Substitutions in a nanobody against a Methylobacterium HEAT repeat protein

The target is a HEAT repeat domain-containing protein from Methylobacterium, possibly just one domain of it: MIAPCDQFGPWRPDITDAERLARLRSLRAIAHLTLGPRGEAFAVALRLSERDPDQLPVALRALDALAPLDRRQVLASFASLHRTTA

The starting nanobody, numbered sequentially rather than by an antibody scheme, is: EVQLLESGGGLVQPGGSLRLSCAASGRIFSFNLMAWFRQAPGKERELVSEIIRSGDTEYADSVKGRFTISRDNSKNTLYLQMNSLKPEDTAVYYCNATRLRDLRVSRYWGQGTLVTVSS

Here is the predicted structure of the unmutated complex.
Amino acid sequence: MIAPCDQFGPWRPDITDAERLARLRSLRAIAHLTLGPRGEAFAVALRLSERDPDQLPVALRALDALAPLDRRQVLASFASLHRTTA
Amino acid sequence: EVQLLESGGGLVQPGGSLRLSCAASGRIFSFNLMAWFRQAPGKERELVSEIIRSGDTEYADSVKGRFTISRDNSKNTLYLQMNSLKPEDTAVYYCNATRLRDLRVSRYWGQGTLVTVSS
Repeated sequence: MIAPCDQFGPWRPDITDAERLARLRSLRAIAHLTLGPRGEAFAVALRLSERDPDQLPVALRALDALAPLDRRQVLASFASLHRTTA
Repeated sequence: EVQLLESGGGLVQPGGSLRLSCAASGRIFSFNLMAWFRQAPGKERELVSEIIRSGDTEYADSVKGRFTISRDNSKNTLYLQMNSLKPEDTAVYYCNATRLRDLRVSRYWGQGTLVTVSS
């Protein structure tokens, strides 16, 4: 399932709150740019998670609920962001 | 059914202040997001400010430092304090409430209240 998001996702327990916020904002921007209305539930869940860690599982479920192509596109775009310096 | 009713709009001179209110009624549950949008004549509706349940806020760049969004949960009312008003702030202002439930988004809109800033 989910190698890039498992490595770089905002739901990882071993990152700072500042890094988690940055990742949430990146994913929200990607959702808006690539999915538009199809990503609305995911984008809203990410926005809520920015200040409420208890919403992170909801954001993960919203990601998993995307159509397979949409999910792949979001994860590829997110992984590309984290791979540009490697 | 959620109903949103805006009030507080009017005519004001540049540099003046207004406070908009949005009272929620009907069968109301906690909303995840509440927001103010505005629409000037001939323009698309734009986000002005939003507040999430936890209290975090965002503002359009054009209103930062001048407008303040707030929520009074006991009165089920959203506010927008508008200071240092400019003619370009003239628009119909709309209240919006958003609920995320079972991965479904529902959005509710008020009827709008007109704000006119002119000398």

All structures and binding effects here come from computation, not from experiment.

1. In the starting nanobody, the first baseline, CDR3 residue Leu103 rests against target Ala62, and its neighbor in the loop, Arg107, forms a salt bridge with target Glu40. What is the predicted binding outcome of L103G with R107K? A reduction, so the baseline stays. The variant cannot be placed reliably on the target. Glycine gives up a hydrophobic side chain and lysine has less reach than arginine, but their effects cannot be separated.

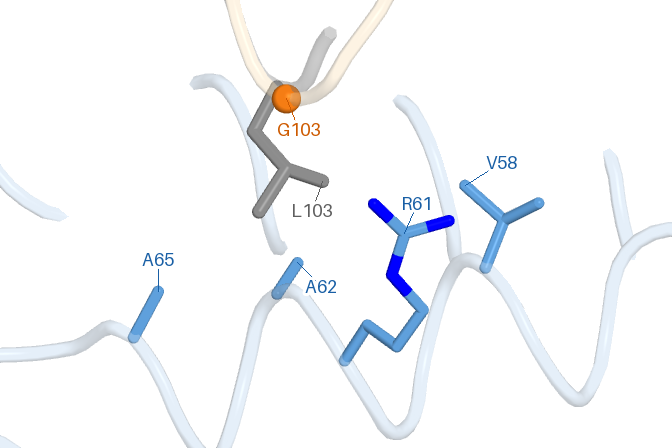
L103G near target Val58, Arg61, Ala62 and Ala65, with the old side chain in gray, the new one in orange and target residues in blue. Dashes in these pictures mark polar contacts in a single prediction; only those that persist from model to model count as bonds in the text.

2. Ser54, in the binder's CDR2, only grazes target Arg51. Does S54Y reduce the predicted affinity? Yes, it does, and it is dropped. Tyr54 makes no consistent contact with the target, so the rigid ring may be awkward to accommodate while offering nothing in return.

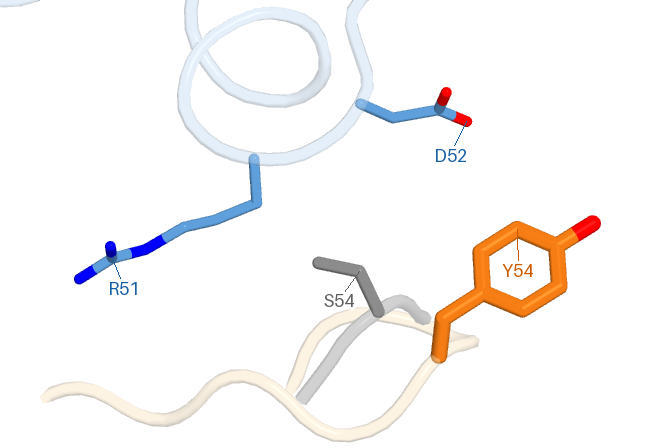
S54Y beside target Arg51 and Asp52.

3. S54R replaces the same serine at the edge of target Arg51. How is this variant predicted to fare against the baseline? About equally, so Ser54 stays. Arg54 lies against target Asp52 and forms a salt bridge with it, while binder Arg107 settles against target Glu40. An exposed ion pair may barely repay the cost of shedding water and restraining a long side chain.

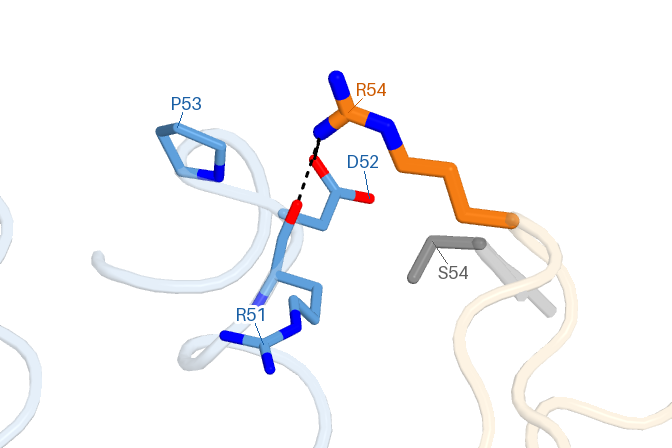
S54R with target Arg51, Asp52 and Pro53.

4. In CDR2, binder Glu50 forms a salt bridge with target Arg47, while binder Asp56 pairs with both Arg47 and Arg51 and leans on the latter. Is E50P with D56S predicted to improve on the baseline? No, it is a large step backward and is discarded. No dependable binding pose emerges. Two acids facing target arginines disappear together, and proline may also distort the strand leading into CDR2, though neither substitution is tested alone here.

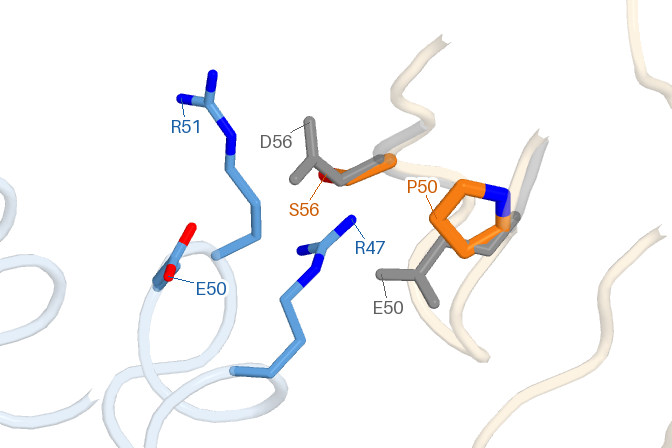
E50P and D56S, laid onto the earlier design's pose, with target Arg47, Glu50 and Arg51.

5. Leu33, in the binder's CDR1, lightly brushes target Arg47. How would L33W change the interaction? It is predicted to weaken it, so leucine stays. Trp33 reaches target Val44, Arg47 and Leu48, and these added contacts do not explain the loss. The large ring may crowd nearby binder residues.

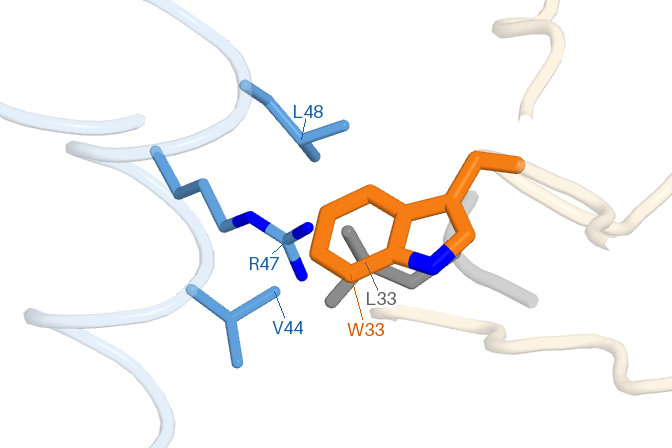
L33W facing target Val44, Arg47 and Leu48.

6. S54T adds a methyl group to the CDR2 serine that skims target Arg51. Is its predicted effect beneficial, detrimental or neutral? Neutral, and the baseline is unchanged. Thr54 just reaches target Asp52, apparently trading one marginal contact for another.

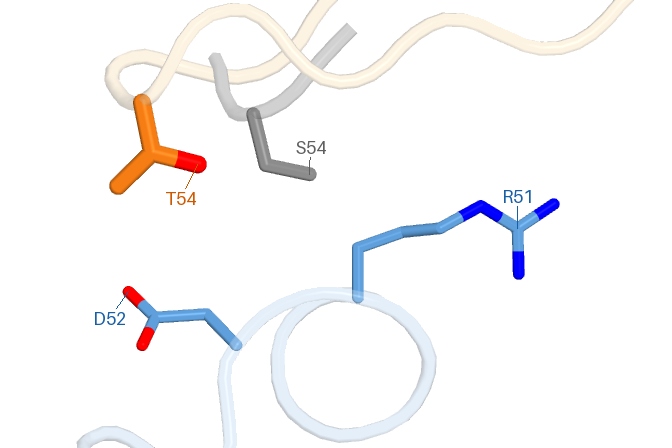
S54T next to target Arg51 and Asp52.

7. L103E puts an acid in place of the CDR3 leucine that covers target Ala62. What is the predicted binding outcome? A reduction, so Leu103 remains. Glu103 touches target Arg61 and Ala62 and forms a salt bridge with Arg61, and binder Arg107 gains packing with target Glu40. The new ion pair probably fails to compensate for placing a charge over a nonpolar spot.

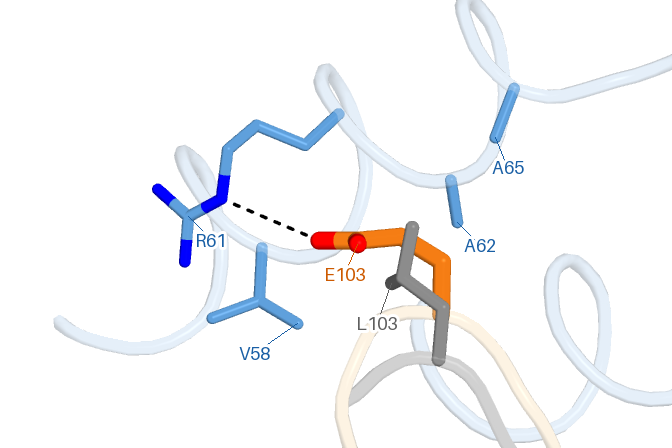
L103E among target Val58, Arg61, Ala62 and Ala65.

8. Arg107 in the binder's CDR3 pairs with target Glu40. Does R107W lower the predicted affinity? Yes, and it is not kept. The variant's position on the target is uncertain. Tryptophan cannot form the salt bridge, which suggests that this site favors arginine's far-reaching charge over bulk.

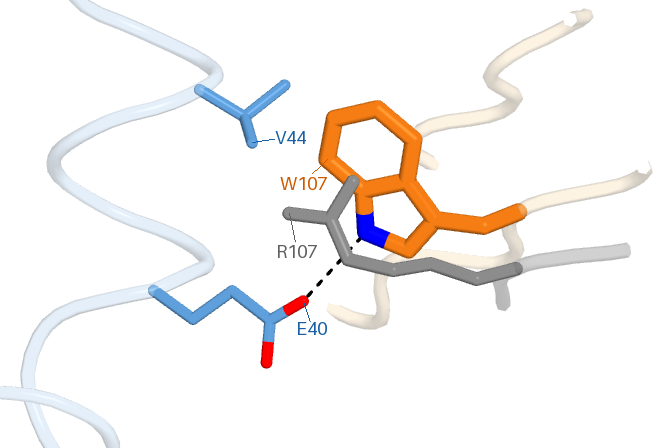
R107W near target Glu40 and Val44.

9. Leu100, in the binder's CDR3, sits on a helical patch formed by target Ala41, Val44 and Ala45. How is L100P expected to fare against the baseline? Far worse, and it is rejected. The modelling finds no trustworthy pose. Proline likely covers less of this hydrophobic patch and may also bend the loop out of shape.

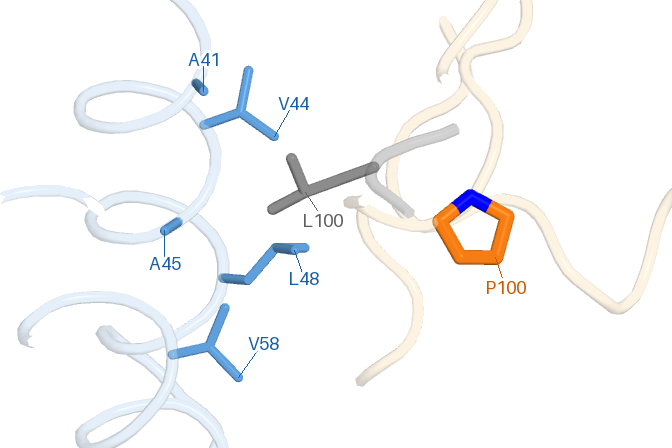
L100P, laid onto the earlier design's pose, with target Ala41, Val44, Ala45, Leu48 and Val58.

10. L100F replaces that same leucine over target Ala41, Val44 and Ala45. Is this variant predicted to be an improvement? No, it is roughly equal, so leucine stays. Phe100 keeps those contacts and extends to target Leu48 and Val58, but binder Ile52 loses its packing with target Arg51. The patch seems to accept a larger hydrophobic group, with the gain perhaps offset in CDR2.

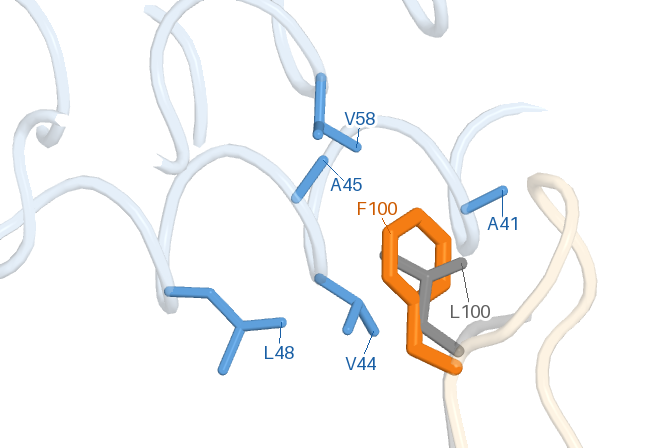
L100F with target Ala41, Val44, Ala45, Leu48 and Val58.

11. Binder Ser54 still only grazes target Arg51, and Thr98 in CDR3 has no lasting contact with the target. How would S54N with T98V change the interaction? It is predicted to strengthen it, and this variant becomes the baseline. Asn54 hydrogen-bonds to the backbone of target Arg51, Val98 meets target Val44, and binder Glu58 gains a salt bridge with Arg51. A short amide suits an exposed backbone and valine suits a nonpolar neighbor, so either or both could be responsible.

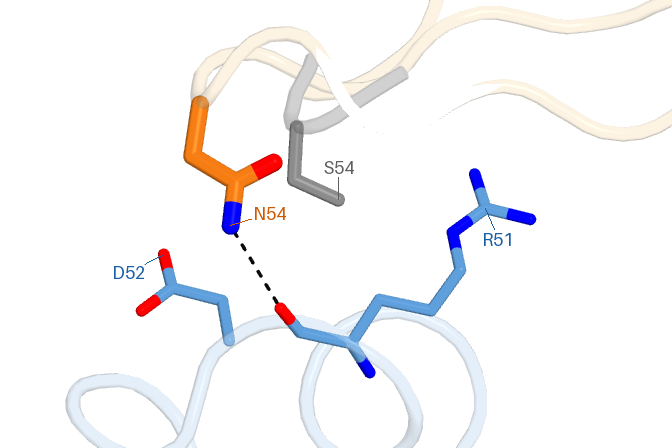
S54N beside target Arg51 and Asp52.

12. In the new baseline, CDR2 residue Asp56 lies against target Arg51 without a salt bridge. Is D56S on its own predicted to be beneficial, detrimental or neutral? Beneficial, and it is carried forward. Ser56 stays against Arg51 and adds a backbone hydrogen bond with it, while binder Asn54 now contacts target Asp52. Removing an unpaired charge near binder Glu50 and Glu58 may be what helps. The result also casts suspicion on E50P in variant 4, although the baseline differs.

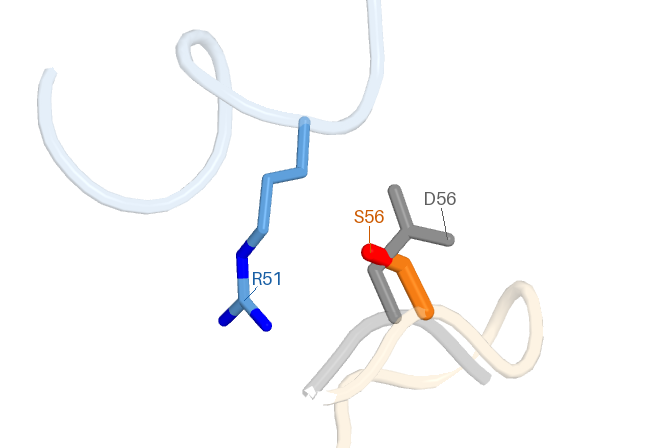
D56S next to target Arg51.

13. In CDR3, Leu100 covers target Ala41, Val44 and Ala45, and Arg107 pairs with target Glu40. What is the predicted outcome of L100G with R107H? A large reduction, so the baseline holds. Gly100 scarcely reaches target Leu48 and Gln55, and His107 touches Glu40 and Val44 with no salt bridge. The pose shifts, bringing binder Phe37 and Asn96 to target Arg47 and binder Val98 against Val44. Meanwhile binder Ile52 leaves target Leu48, and Asn54 loses its hold on target Arg51 and Asp52. Losing a hydrophobic anchor and an ion pair together plausibly lets the binder slide.

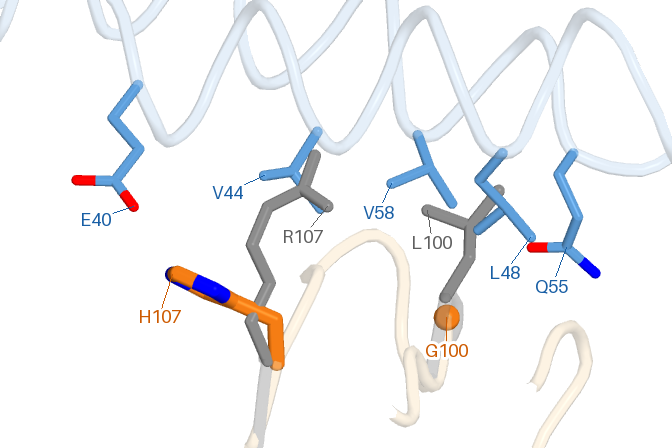
L100G and R107H, with the old binder laid onto the new pose, near target Glu40, Val44, Leu48, Gln55 and Val58.

14. Binder Ser56 rests against target Arg51 and shares a backbone hydrogen bond with it. Does S56W reduce the predicted affinity? No, it leaves it about as is, and serine is retained. Trp56 still lies along Arg51, but the hydrogen bond goes, as do binder Glu50's salt bridge and binder Glu58's packing with that arginine. The broad, uncharged ring may make up for what it displaces.

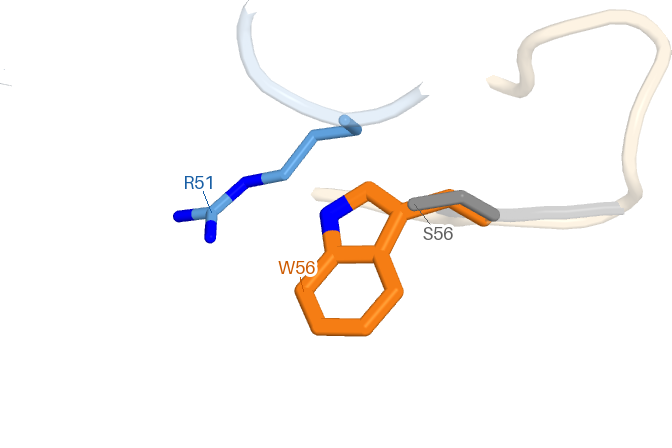
S56W beside target Arg51.

15. Ile52, in the binder's CDR2, contacts target Leu48 and Arg51. How is I52W predicted to fare against the baseline? Better, and it becomes the new baseline. Trp52 spans target Arg47, Leu48 and Arg51 and hydrogen-bonds to the backbone of Leu48. Binder Leu100 also reaches Leu48, although binder Glu50 loses its salt bridge with Arg51. The indole probably suits this site because it offers both a flat face for the leucine and arginines and an NH for the backbone.

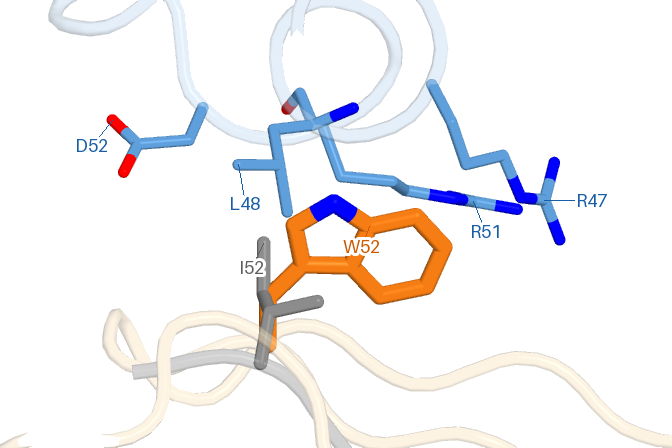
I52W with target Arg47, Leu48, Arg51 and Asp52.

16. Binder Arg53 in CDR2 brushes target Gln55, and Leu103 in CDR3 rests against target Ala62. Is R53V with L103I predicted to improve on the baseline? No, it is a step backward and is dropped. Val53 has no steady partner, while Ile103 touches target Arg61, Ala62 and Ala65. Binder Asn54 loses contact with target Asp52, and binder Leu100 with target Ala41. Both loops may be slightly displaced, but neither substitution can be singled out.

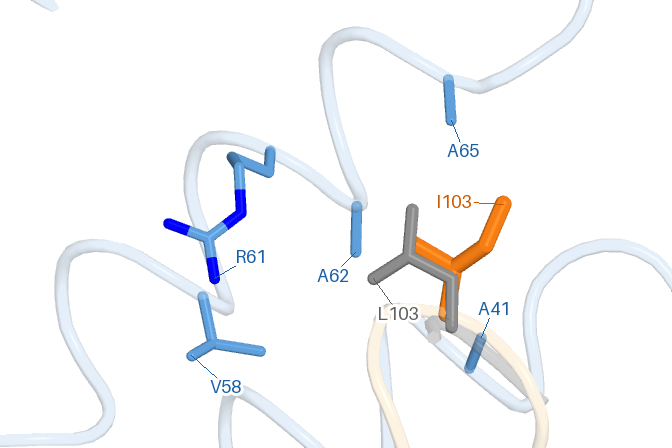
L103I with target Ala41, Val58, Arg61, Ala62 and Ala65.

17. Val105, in the binder's CDR3, nestles against target Glu40, Ala41 and Val44. How would V105R change the interaction? It is predicted to weaken it greatly, so valine stays. No convincing pose is found. Despite the nearby Glu40, a long charged side chain probably fits poorly in this snug, largely nonpolar spot.

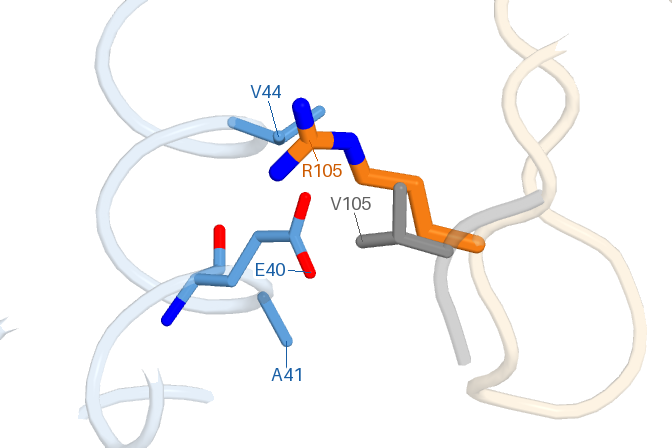
V105R, laid onto the earlier design's pose, near target Glu40, Ala41 and Val44.

18. In the current baseline, CDR3 residue Val98 makes only slight contact with target Val44. Is V98F predicted to be beneficial, detrimental or neutral? Strongly detrimental, and it is discarded. Phe98 does press against Val44, so the contacts alone do not account for the drop. There may be too little room for a ring at the base of the loop.

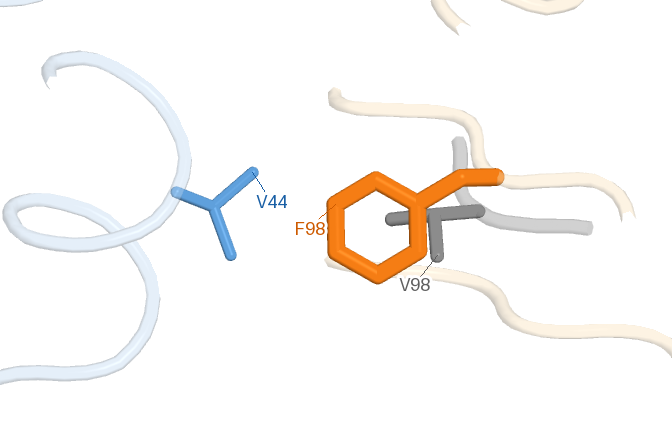
V98F facing target Val44.

19. Thr57, in the binder's CDR2, is at the very fringe of target Arg51. What is the predicted binding outcome of T57I? No meaningful shift, so threonine stays. Ile57 is just as peripheral, which suggests that this side chain contributes little.

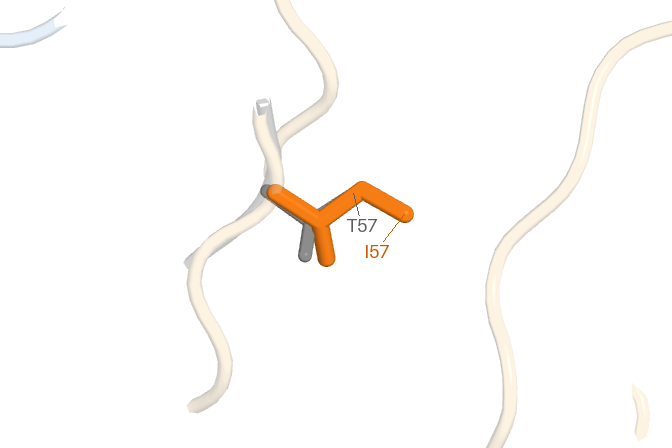
T57I, with no target residue close enough to be drawn.

The best design is variant 15, which carries I52W, S54N, D56S and T98V. It has a confidently modelled interface and is predicted to bind far better than the start: EVQLLESGGGLVQPGGSLRLSCAASGRIFSFNLMAWFRQAPGKERELVSEIWRNGSTEYADSVKGRFTISRDNSKNTLYLQMNSLKPEDTAVYYCNAVRLRDLRVSRYWGQGTLVTVSS

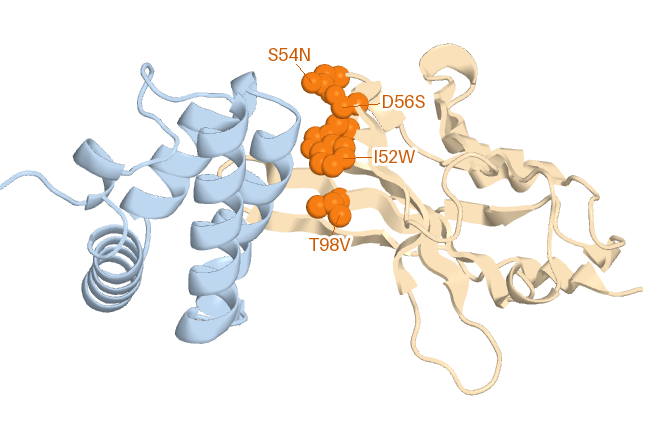
The whole final complex, with the target in pale blue, the binder in pale orange and the side chains that differ from the start as orange spheres.

The predictions favor a binder that covers the target's hydrophobic patch at Ala41, Val44, Ala45 and Leu48 and matches the charges on either side. In CDR3, that means leucine or phenylalanine at 100, compact side chains such as valine at 98 and 105, leucine at 103 over target Ala62, and Arg107 for target Glu40. In CDR1, Asn32 and Leu33 border target Leu48.

Around target Arg47 and Arg51, the predictions favor binder Glu50 and Glu58 as salt-bridge partners, Trp52 for packing and a hydrogen bond to the target backbone, and an uncharged residue at 56. Asn54 adds another backbone bond, though its predicted benefit is seen only together with Val98.

They disfavor large rings at binder positions 33, 54, 98 and 107, glutamate at 103, arginine at 105 and proline at 100, as do the paired substitutions that include Pro50, Gly100 or Gly103. Extra contacts or a new salt bridge alone do not guarantee a predicted gain: the side chain also has to suit the space and polarity of its site.